# Nanobody replacements against an Alcanivorax chromosome segregation ATPase

The target was a chromosome segregation ATPase from Alcanivorax, possibly a single domain: MGHRLLAAAALMMLTTASAWAENEGVPTVKTPDPDRVEAQMEDTIDDIKSYSVEQKNQAMQTARHALDDLDQQITYLQSDIDSKWQDLSQQTRLKKQKALAALKDQQQALEQRYQALQDAGADNWEAAKVQFEQSWQAAKRGWEKLTAPASADDNPS

Starting nanobody, numbered sequentially: QVQLQESGGGLVQPGGSLRLSCAASGFTVGKYTMSWVRQAPGEGREWVSGIRKISGWTDYADSVKGRFTIARDNVKNTLYLLMDSLKSDDTAVYYCAKSDKYYITENLESFDSWGQGTQVTVSS

Backbone model:
């Protein structure tokens, strides 16, 4: 019964992102530098690993901000891919669609690990950090796959 | 009220050095992701460097990497850009900018506050 309110909040976030991306009628939204995002994902996990359970509030704030910003970076990248869609080969389109879907699945897994980290106490803090790190690294690999340079098969037409 | 005020610009010869300062009020610089952004004559704004909130992780545009250093001083509530080995291409108005985002980004729409800018001129 309470889950209906949470679904409404999620829909509002998606609506806001869509409206923002098309505001000026400009065909291209400025995209993030994929390597800069990846480097920051790598550095973020070092920050989180450094926090003891006594510093849990700092760890949770860092993780929350990083997850929210990752979501925004994925939104920007999806918009960039959409704007260039007709210039991509069919093979590249399929690869991008699959990589994007996988990355969104890893975002969901990260949200579950974030919650587990928030629920952790002194007795399982380090284990919860390991599980969060594993999911974070999977999302980073998904980002790498999605942003990988186009191959020679983008040339055929 | 949030205010950012840059200083330290000026005229310098190629190969020279400058230190820019950005005095902040109304917020604590260490709690926000801060950036330097420049605008050369007749050009759009170009992100130069950023320092990530809390952790202080730093990054730089390729054009300035190895020559520029961003720093912050939470006691003086001031952001700095230390500029070495200046070139004529570095001539621009330099702005400091504030973001509540965690990641450093080149997307200028992410900045919610800007300073007035300070002119740096590198004459040949």
């Amino acid at each position: 019964m309470g889950h209906r309110l949470l679904a409404a909040a999620a829909l509002m976030m998606l609506t806001t992102a869509s409206a923002w991306a098309e505001n000026e009628g400009v065909p291209t939204v400025k995209t993030p530098d994929p390597d800069r995002v990846e480097a920051q994902m790598e550095d973020t996990i070092d920050d989180i690993k450094s926090y003891s359970v006594e510093q849990k509030n700092q760890a949770m704030q860092t993780a929350r901000h990083a997850l929210d910003d990752l979501d925004q970076q994925i939104t920007y990248l999806q918009s960039d891919i959409d704007s260039k869609w007709q210039d991509l080969s069919q093979q590249t389109r399929l690869k991008k669609q699959k990589a994007l879907a996988a990355l969104k699945d890893q975002q969901q897994a990260l949200e579950q690990r974030y919650q587990a980290l928030q629920d952790a106490g002194a007795d399982n803090w380090e284990a919860a950090k390991v599980q969060f790190e594993q999911s974070w690294q999977a999302a980073k690999r998904g980002w790498e796959k999605l942003t990988a340079p186009a191959s020679a098969d983008d040339n055929p037409s | 009220q949030v205010q950012l005020q840059e200083s330290g610009g000026g005229l310098v010869q190629p190969g020279g050095s400058l230190r820019l300062s950005c005095a902040a009020s109304g917020f604590t610089v260490g709690k926000y992701t801060m950036s330097w952004v420049r605008q050369a004559p007749g050009e759009g704004r170009e992100w130069v460097s950023g320092i990530r909130k809390i952790s202080g992780w730093t990054d730089y545009a390729d054009s300035v990497k190895g020559r520029f250093t961003i720093a912050r001083d939470n006691v003086k509530n001031t952001l700095y850009l230390l500029m070495d080995s200046l070139k004529s291409d570095d001539t621009a108005v330099y702005y400091c900018a504030k973001s509540d985002k965690y990641y450093i980004t080149e997307n200028l729409e992410s900045f919610d506050s800007w300073g007035q800018g300070t002119q740096v001129t590198v004459s040949s």

All structures and binding outcomes here were computed, not measured.

## Asparagine 107 to phenylalanine

Mutant: asparagine 107 to phenylalanine; predicted classification: strongly affinity-reducing. In the starting nanobody's CDR3, Asn107 hydrogen-bonded to target Tyr76. The mutant could not be placed reliably on the target, leaving no new contacts to explain the drop.

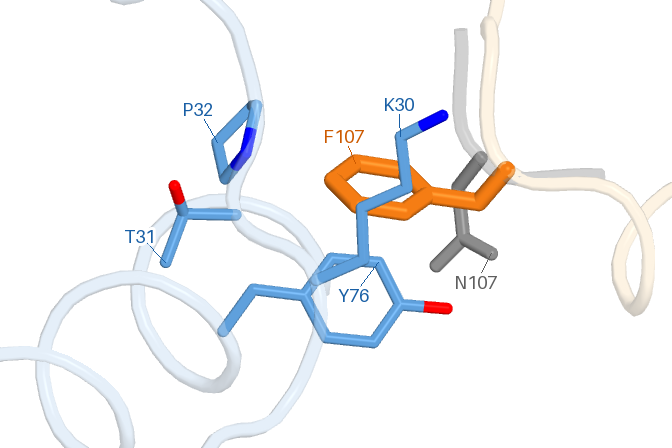
Asparagine 107 to phenylalanine overlaid on the earlier pose, with the old side chain gray, the new one orange, and target Lys30, Thr31, Pro32 and Tyr76 blue. Throughout, dashed lines are the polar contacts of just the one model drawn; the text counts only contacts that most of the models share.

## Tyrosine 102 to aspartate

For tyrosine 102 to aspartate, predicted binding was far lower. This CDR3 tyrosine lay against target Thr44, Thr62, His65 and Ala66 and hydrogen-bonded to Asp47. No dependable pose emerged, perhaps because a small acid replaced a ring near target Asp47 and Asp69.

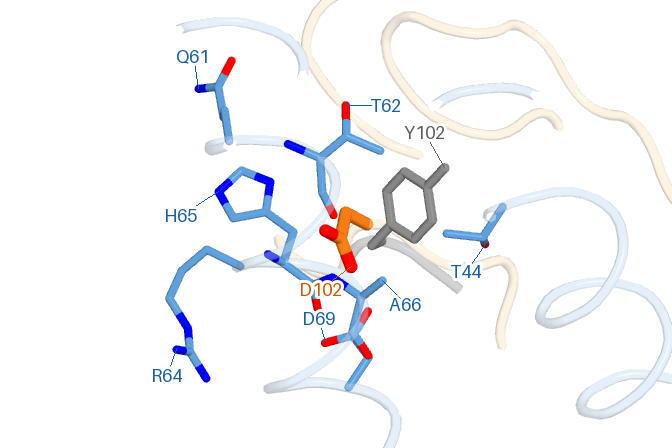
Tyrosine 102 to aspartate, overlaid on the earlier pose near target Thr44, His65 and Asp69.

## Serine 55 to glycine

The serine 55 to glycine variant, modelled with the target, was seemingly a much weaker binder. Ser55 in CDR2 only grazed target Asp47, which hardly explained why the docking became uncertain. Glycine may have loosened the loop.

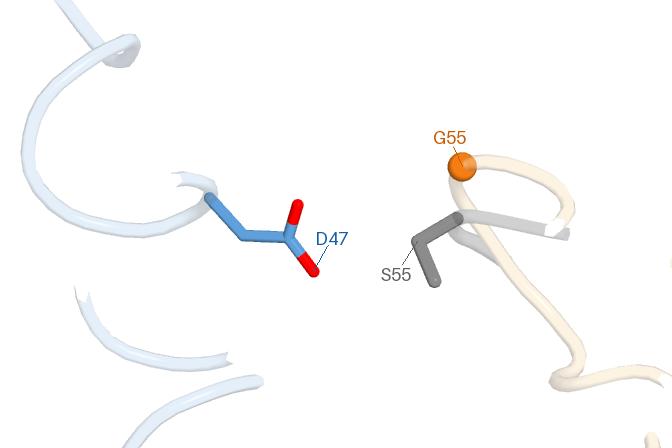
Serine 55 to glycine, overlaid on the earlier pose beside target Asp47.

## Tyrosine 102 to threonine

Tyrosine 102 to threonine was predicted to be strongly affinity-reducing. The model found no convincing placement. Since threonine is uncharged, losing the ring that lay against the target's helices was the likeliest problem it shared with aspartate.

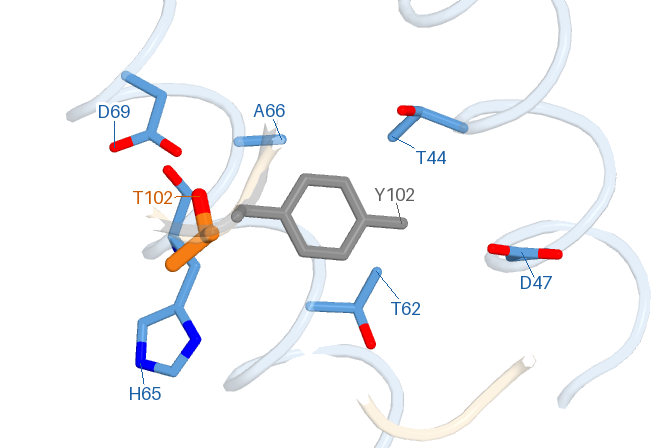
Tyrosine 102 to threonine, overlaid on the earlier pose near target Thr44, Asp47 and His65.

## Lysine 53 to proline, lysine 101 to glutamine, tyrosine 103 to phenylalanine

For lysine 53 to proline, lysine 101 to glutamine and tyrosine 103 to phenylalanine together, predicted binding was higher. In CDR2, Pro53 gave up the lysine's hydrogen bond to target His65. In CDR3, Gln101 traded a hydrogen bond to target Gln72 for packing against Asp69. Phe103 kept its contacts with target Gln40 and Asp69 and reached Trp136, leaving Ala66, Leu70 and Gln73.

A ring without a hydroxyl may have suited that partly nonpolar patch, but no replacement was isolated. All three were carried forward as the current lead.

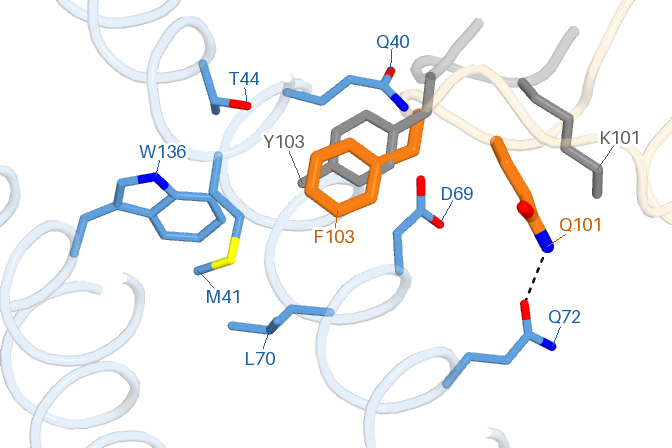
Tyrosine 103 to phenylalanine and lysine 101 to glutamine, with target Gln40, Asp69, Gln72 and Trp136.

## Arginine 52 to histidine

Modelled in complex, the arginine 52 to histidine variant appeared a much weaker binder. Arg52 in CDR2 had formed salt bridges with target Asp43 and Asp47 and hydrogen bonds to Thr44 and the Gln40 backbone. Histidine, shorter and mostly neutral, probably could not sustain that network, and no reliable pose resulted.

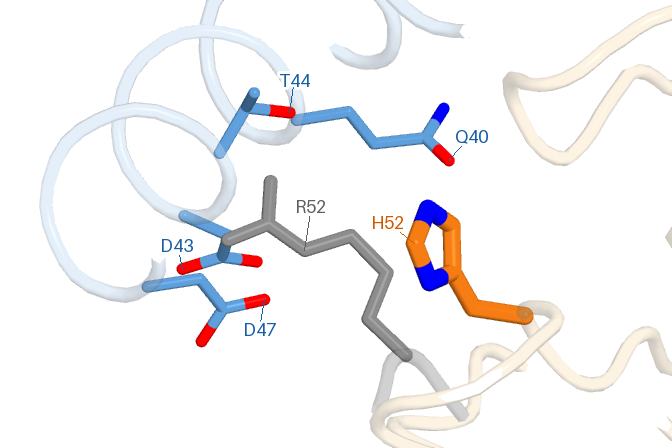
Arginine 52 to histidine, with target Gln40, Asp43, Thr44 and Asp47.

## Arginine 52 to glutamine, tryptophan 57 to phenylalanine, glutamate 106 to aspartate

Mutant: arginine 52 to glutamine, tryptophan 57 to phenylalanine and glutamate 106 to aspartate; predicted classification: strongly affinity-reducing. In the current lead, Trp57 in CDR2 covered target Ala39, Gln40 and Asp43, while Glu106 in CDR3 paired with target Arg36. The mutant's placement was uncertain. Losing the arginine's charge was a plausible cause, though inseparable from the other replacements.

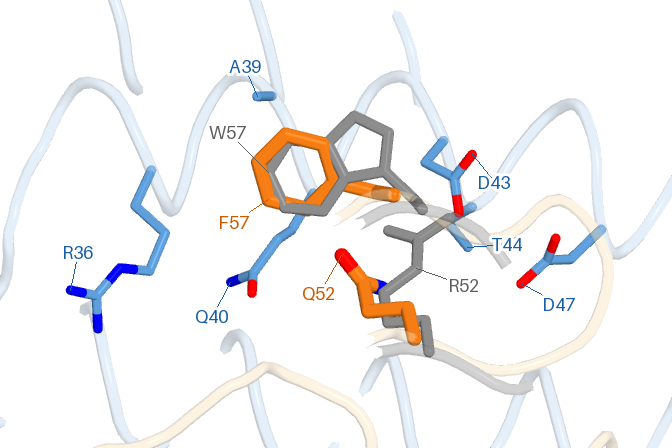
Tryptophan 57 to phenylalanine and arginine 52 to glutamine, with target Ala39, Gln40, Asp43 and Asp47.

## Glutamine 101 to asparagine, tyrosine 102 to phenylalanine, leucine 108 to valine

For glutamine 101 to asparagine, tyrosine 102 to phenylalanine and leucine 108 to valine, predicted binding was steady. Asn101 still met target Asp69. Phe102 lost the hydrogen bond to target Asp47 but retained most ring contacts, and Val108 in CDR3 lost the leucine's contact with target Pro27. The hydroxyl looked dispensable, although opposing effects could have cancelled. The current lead stayed.

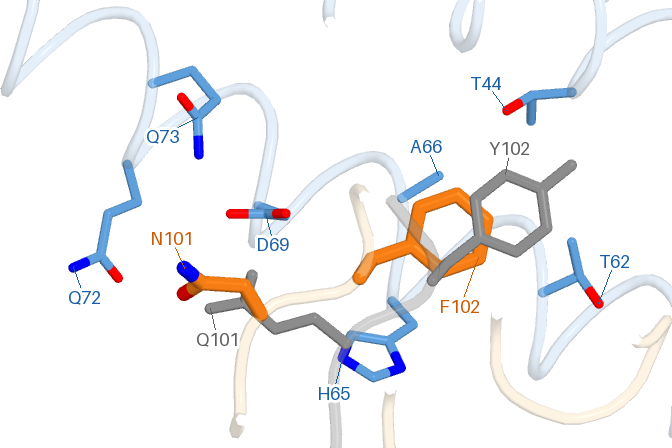
Tyrosine 102 to phenylalanine and glutamine 101 to asparagine, with target Thr44, His65 and Asp69.

## Isoleucine 104 to glutamine

The modelled isoleucine 104 to glutamine variant seemed to bind far more weakly. Ile104 in CDR3 hydrogen-bonded to target Gln40 through its backbone, which glutamine could also do in principle. Yet no trustworthy pose was found, suggesting that the branched, nonpolar side chain helped position the loop.

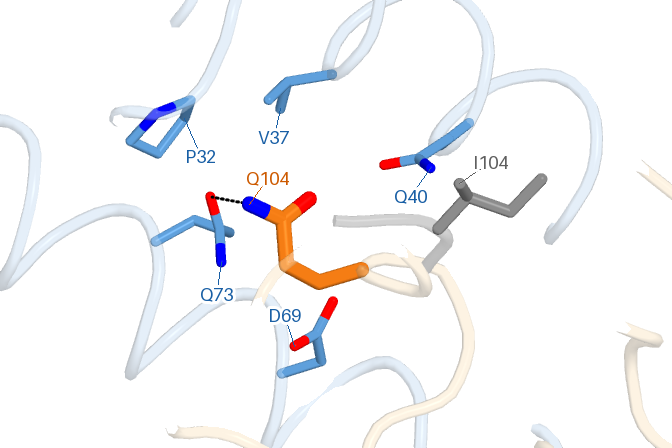
Isoleucine 104 to glutamine, with target Pro32, Val37 and Gln40.

## Tryptophan 57 to isoleucine, glutamine 101 to asparagine, glutamate 109 to lysine

Combining tryptophan 57 to isoleucine, glutamine 101 to asparagine and glutamate 109 to lysine was predicted to be affinity-neutral. Ile57 kept only target Asp43 from the tryptophan's footprint, and Asn101 stayed against target Asp69. Glu109 in CDR3 had brushed target Pro27 and Val29, whereas lysine found no lasting partner. The pose shifted, possibly accommodating the smaller side chain at binder position 57. None was kept.

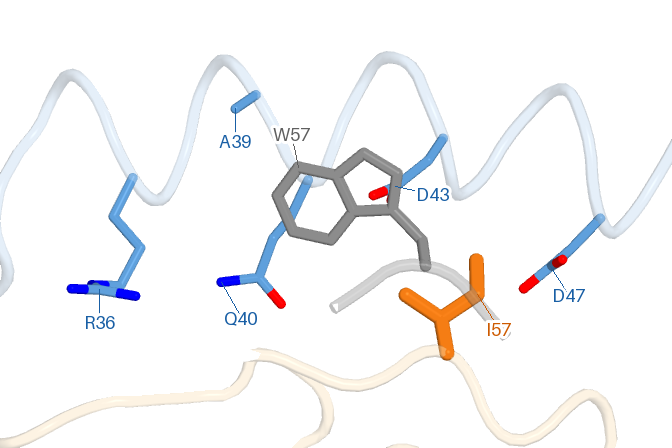
Tryptophan 57 to isoleucine, with target Ala39, Gln40 and Asp43.

## Isoleucine 104 to alanine

For isoleucine 104 to alanine, computed binding was far lower. With the docking uncertain, the backbone bond to target Gln40 could not be assessed. Taken with glutamine, this suggested a need for nonpolar bulk here.

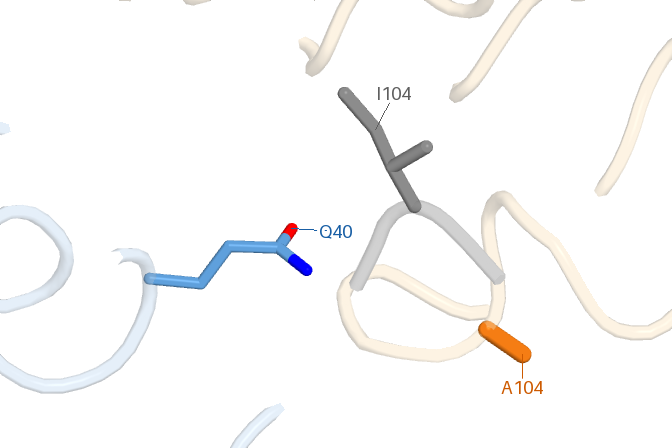
Isoleucine 104 to alanine, overlaid on the earlier pose beside target Gln40.

## Arginine 52 to asparagine

The arginine 52 to asparagine variant was, as modelled, a much weaker binder. It had no well-defined placement. Like histidine and glutamine, asparagine lacked the reach and full positive charge that apparently suited target Asp43 and Asp47.

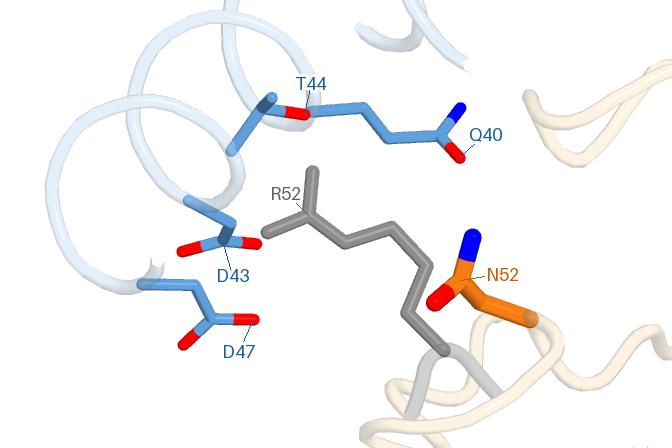
Arginine 52 to asparagine, with target Gln40, Asp43, Thr44 and Asp47.

## Asparagine 107 to phenylalanine in the current lead

Mutant: asparagine 107 to phenylalanine; predicted classification: strongly affinity-enhancing. Asn107 now rested against target Val29, without its original hydrogen bond. Phenylalanine spread across target Lys30, Thr31 and Tyr76, and binder Glu109 gained a salt bridge to target Lys30. The ring plausibly buried more surface, and this mutant became the current lead.

The same replacement had fared very badly in the starting nanobody, so its effect apparently depended on the intervening replacements at binder positions 53, 101 and 103.

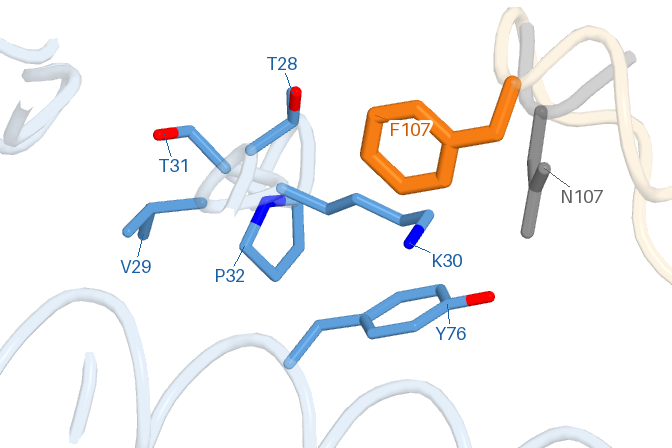
Asparagine 107 to phenylalanine, with target Val29, Lys30, Thr31 and Tyr76.

## Glutamine 101 to lysine, phenylalanine 103 to tyrosine, glutamate 106 to aspartate

For glutamine 101 to lysine, phenylalanine 103 to tyrosine and glutamate 106 to aspartate, predicted binding was far lower. Lys101 regained its hydrogen bond to target Gln72. Tyr103 bonded to the backbone of target Ala66 but lost Met41 and Trp136, while Asp106 remained marginal beside target Arg36. The added hydrogen bonds perhaps failed to repay the lost nonpolar packing, though the effects were not separated.

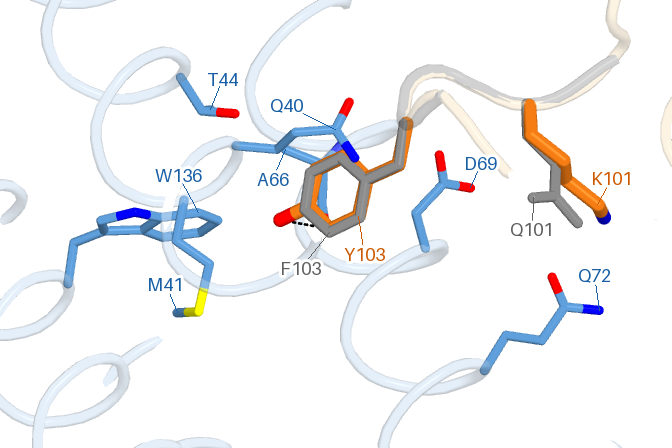
Phenylalanine 103 to tyrosine and glutamine 101 to lysine, with the old binder overlaid on the new pose near target Met41, Ala66, Gln72 and Trp136.

## Tyrosine 102 to phenylalanine

The tyrosine 102 to phenylalanine variant, modelled with the target, was seemingly a stronger binder. Phe102 kept target His65 and its backbone bond to Asp69, but lost Thr44, Asp47, Thr62 and Ala66. Binder Arg52 lost its salt bridge to target Asp47, while binder Ile104 and Phe107 gained packing against target Gln40 and Pro32, respectively. The local contacts did not explain the gain; removing the hydroxyl may have let neighbours settle. This became the current lead.

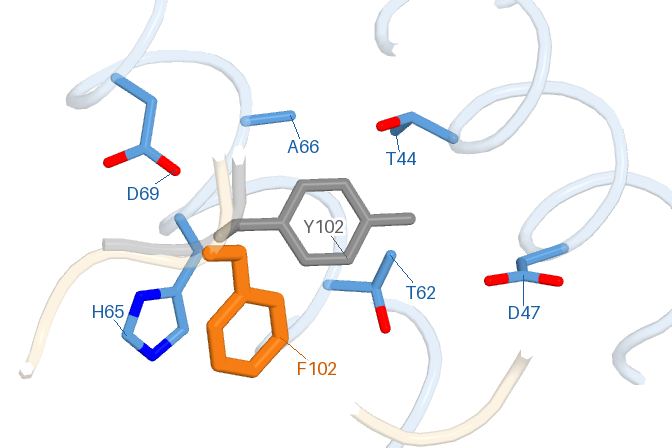
Tyrosine 102 to phenylalanine, with target Asp47, His65 and Asp69.

## Aspartate 59 to glutamate

Aspartate 59 to glutamate was predicted to be affinity-reducing. The longer CDR2 acid kept the salt bridge to target Arg36 and reached Gln40. However, binder Arg52 lost its contacts with that glutamine, and binder Ser55 its hydrogen bond to target Asp43. The extra length may have crowded this network.

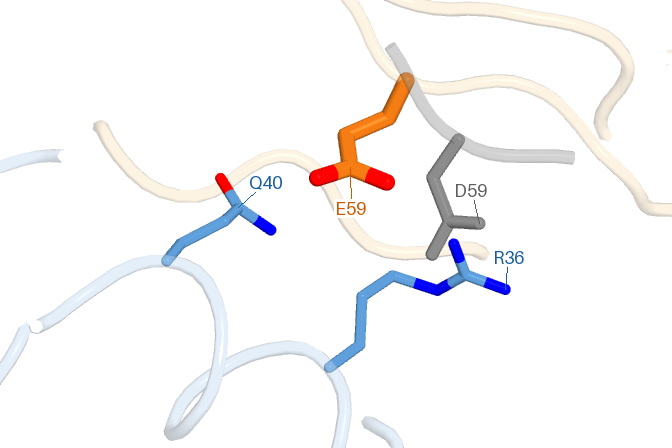
Aspartate 59 to glutamate, with target Arg36 and Gln40.

## Tryptophan 57 to threonine

For tryptophan 57 to threonine, expected binding was far lower. Where the indole had covered target Ala39, Gln40 and Asp43, threonine merely skimmed Asp43 and Asp47. The pose moved, and binder Arg52 switched its salt bridge from target Asp43 to Asp47. Threonine probably offered too little nonpolar surface, given that isoleucine had been tolerated in an earlier combination.

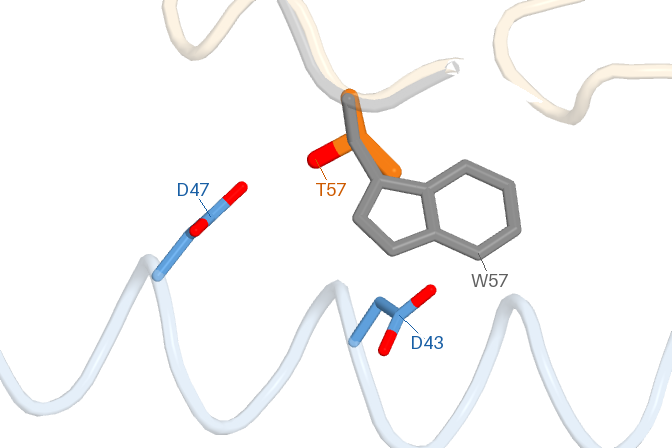
Tryptophan 57 to threonine, with the old binder overlaid on the new pose near target Asp43 and Asp47.

## Phenylalanine 102 to threonine, glutamate 106 to tryptophan, glutamate 109 to tyrosine

With phenylalanine 102 to threonine, glutamate 106 to tryptophan and glutamate 109 to tyrosine, the modelled variant seemed a much weaker binder. In a shifted pose, Thr102 still touched target His65 and added a hydrogen bond to Asp69. Trp106 reached target Pro32 and Asp33, while Tyr109 stayed against target Tyr76 but lost the hydrogen bond to it and the Lys30 salt bridge. Losing the phenylalanine ring, that charge pair or both may have outweighed the additions.

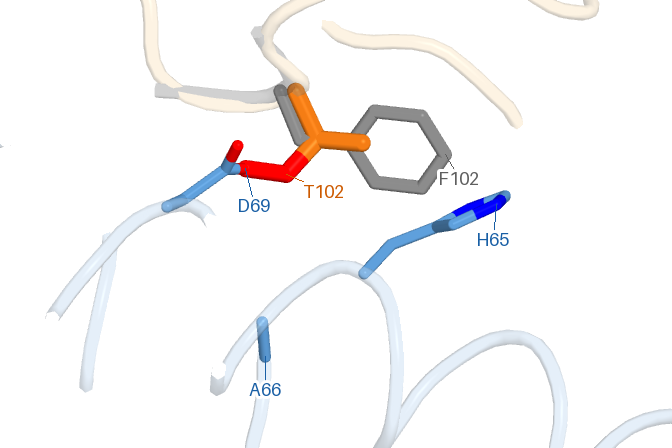
Phenylalanine 102 to threonine, with the old binder overlaid on the new pose near target His65, Ala66 and Asp69.

## The final design and what the predictions favored

The best design combined lysine 53 to proline, lysine 101 to glutamine, tyrosines 102 and 103 to phenylalanine, and asparagine 107 to phenylalanine. Its predicted binding was far stronger than the starting nanobody's.

Final sequence: QVQLQESGGGLVQPGGSLRLSCAASGFTVGKYTMSWVRQAPGEGREWVSGIRPISGWTDYADSVKGRFTIARDNVKNTLYLLMDSLKSDDTAVYYCAKSDQFFITEFLESFDSWGQGTQVTVSS

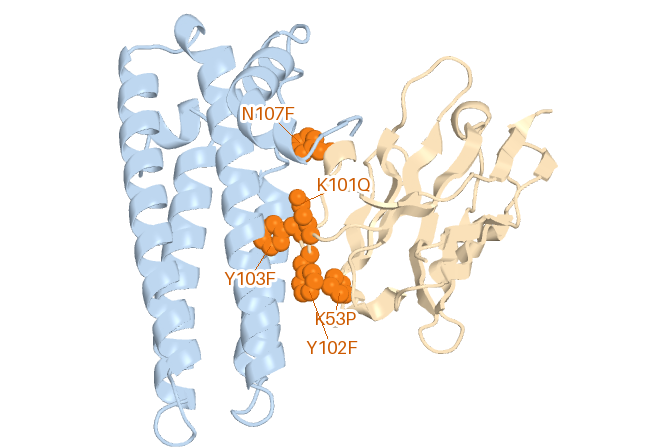
The final complex, with the target pale blue, the binder pale orange and the replaced side chains as orange spheres.

The predictions favored a nonpolar CDR3: Phe102 against target His65, Phe103 against target Gln40 and Met41, and bulky Ile104 beside target Gln40, with the loop's backbone bonded to target Asp69 and Gln40. Binder Phe107 suited the patch from target Lys30 to Pro32 and nearby Tyr76, but only after the earlier replacements.

They also favored matched charges, with binder Arg52 at target Asp43, binder Asp59 at target Arg36 and, less certainly, binder Glu109 at target Lys30. Binder position 57 did best with a sizeable nonpolar side chain.

On the binder, they argued against replacing Arg52 with shorter polar residues, removing the ring at 102, making 104 small or polar, lengthening Asp59, or placing glycine at 55 or threonine at 57.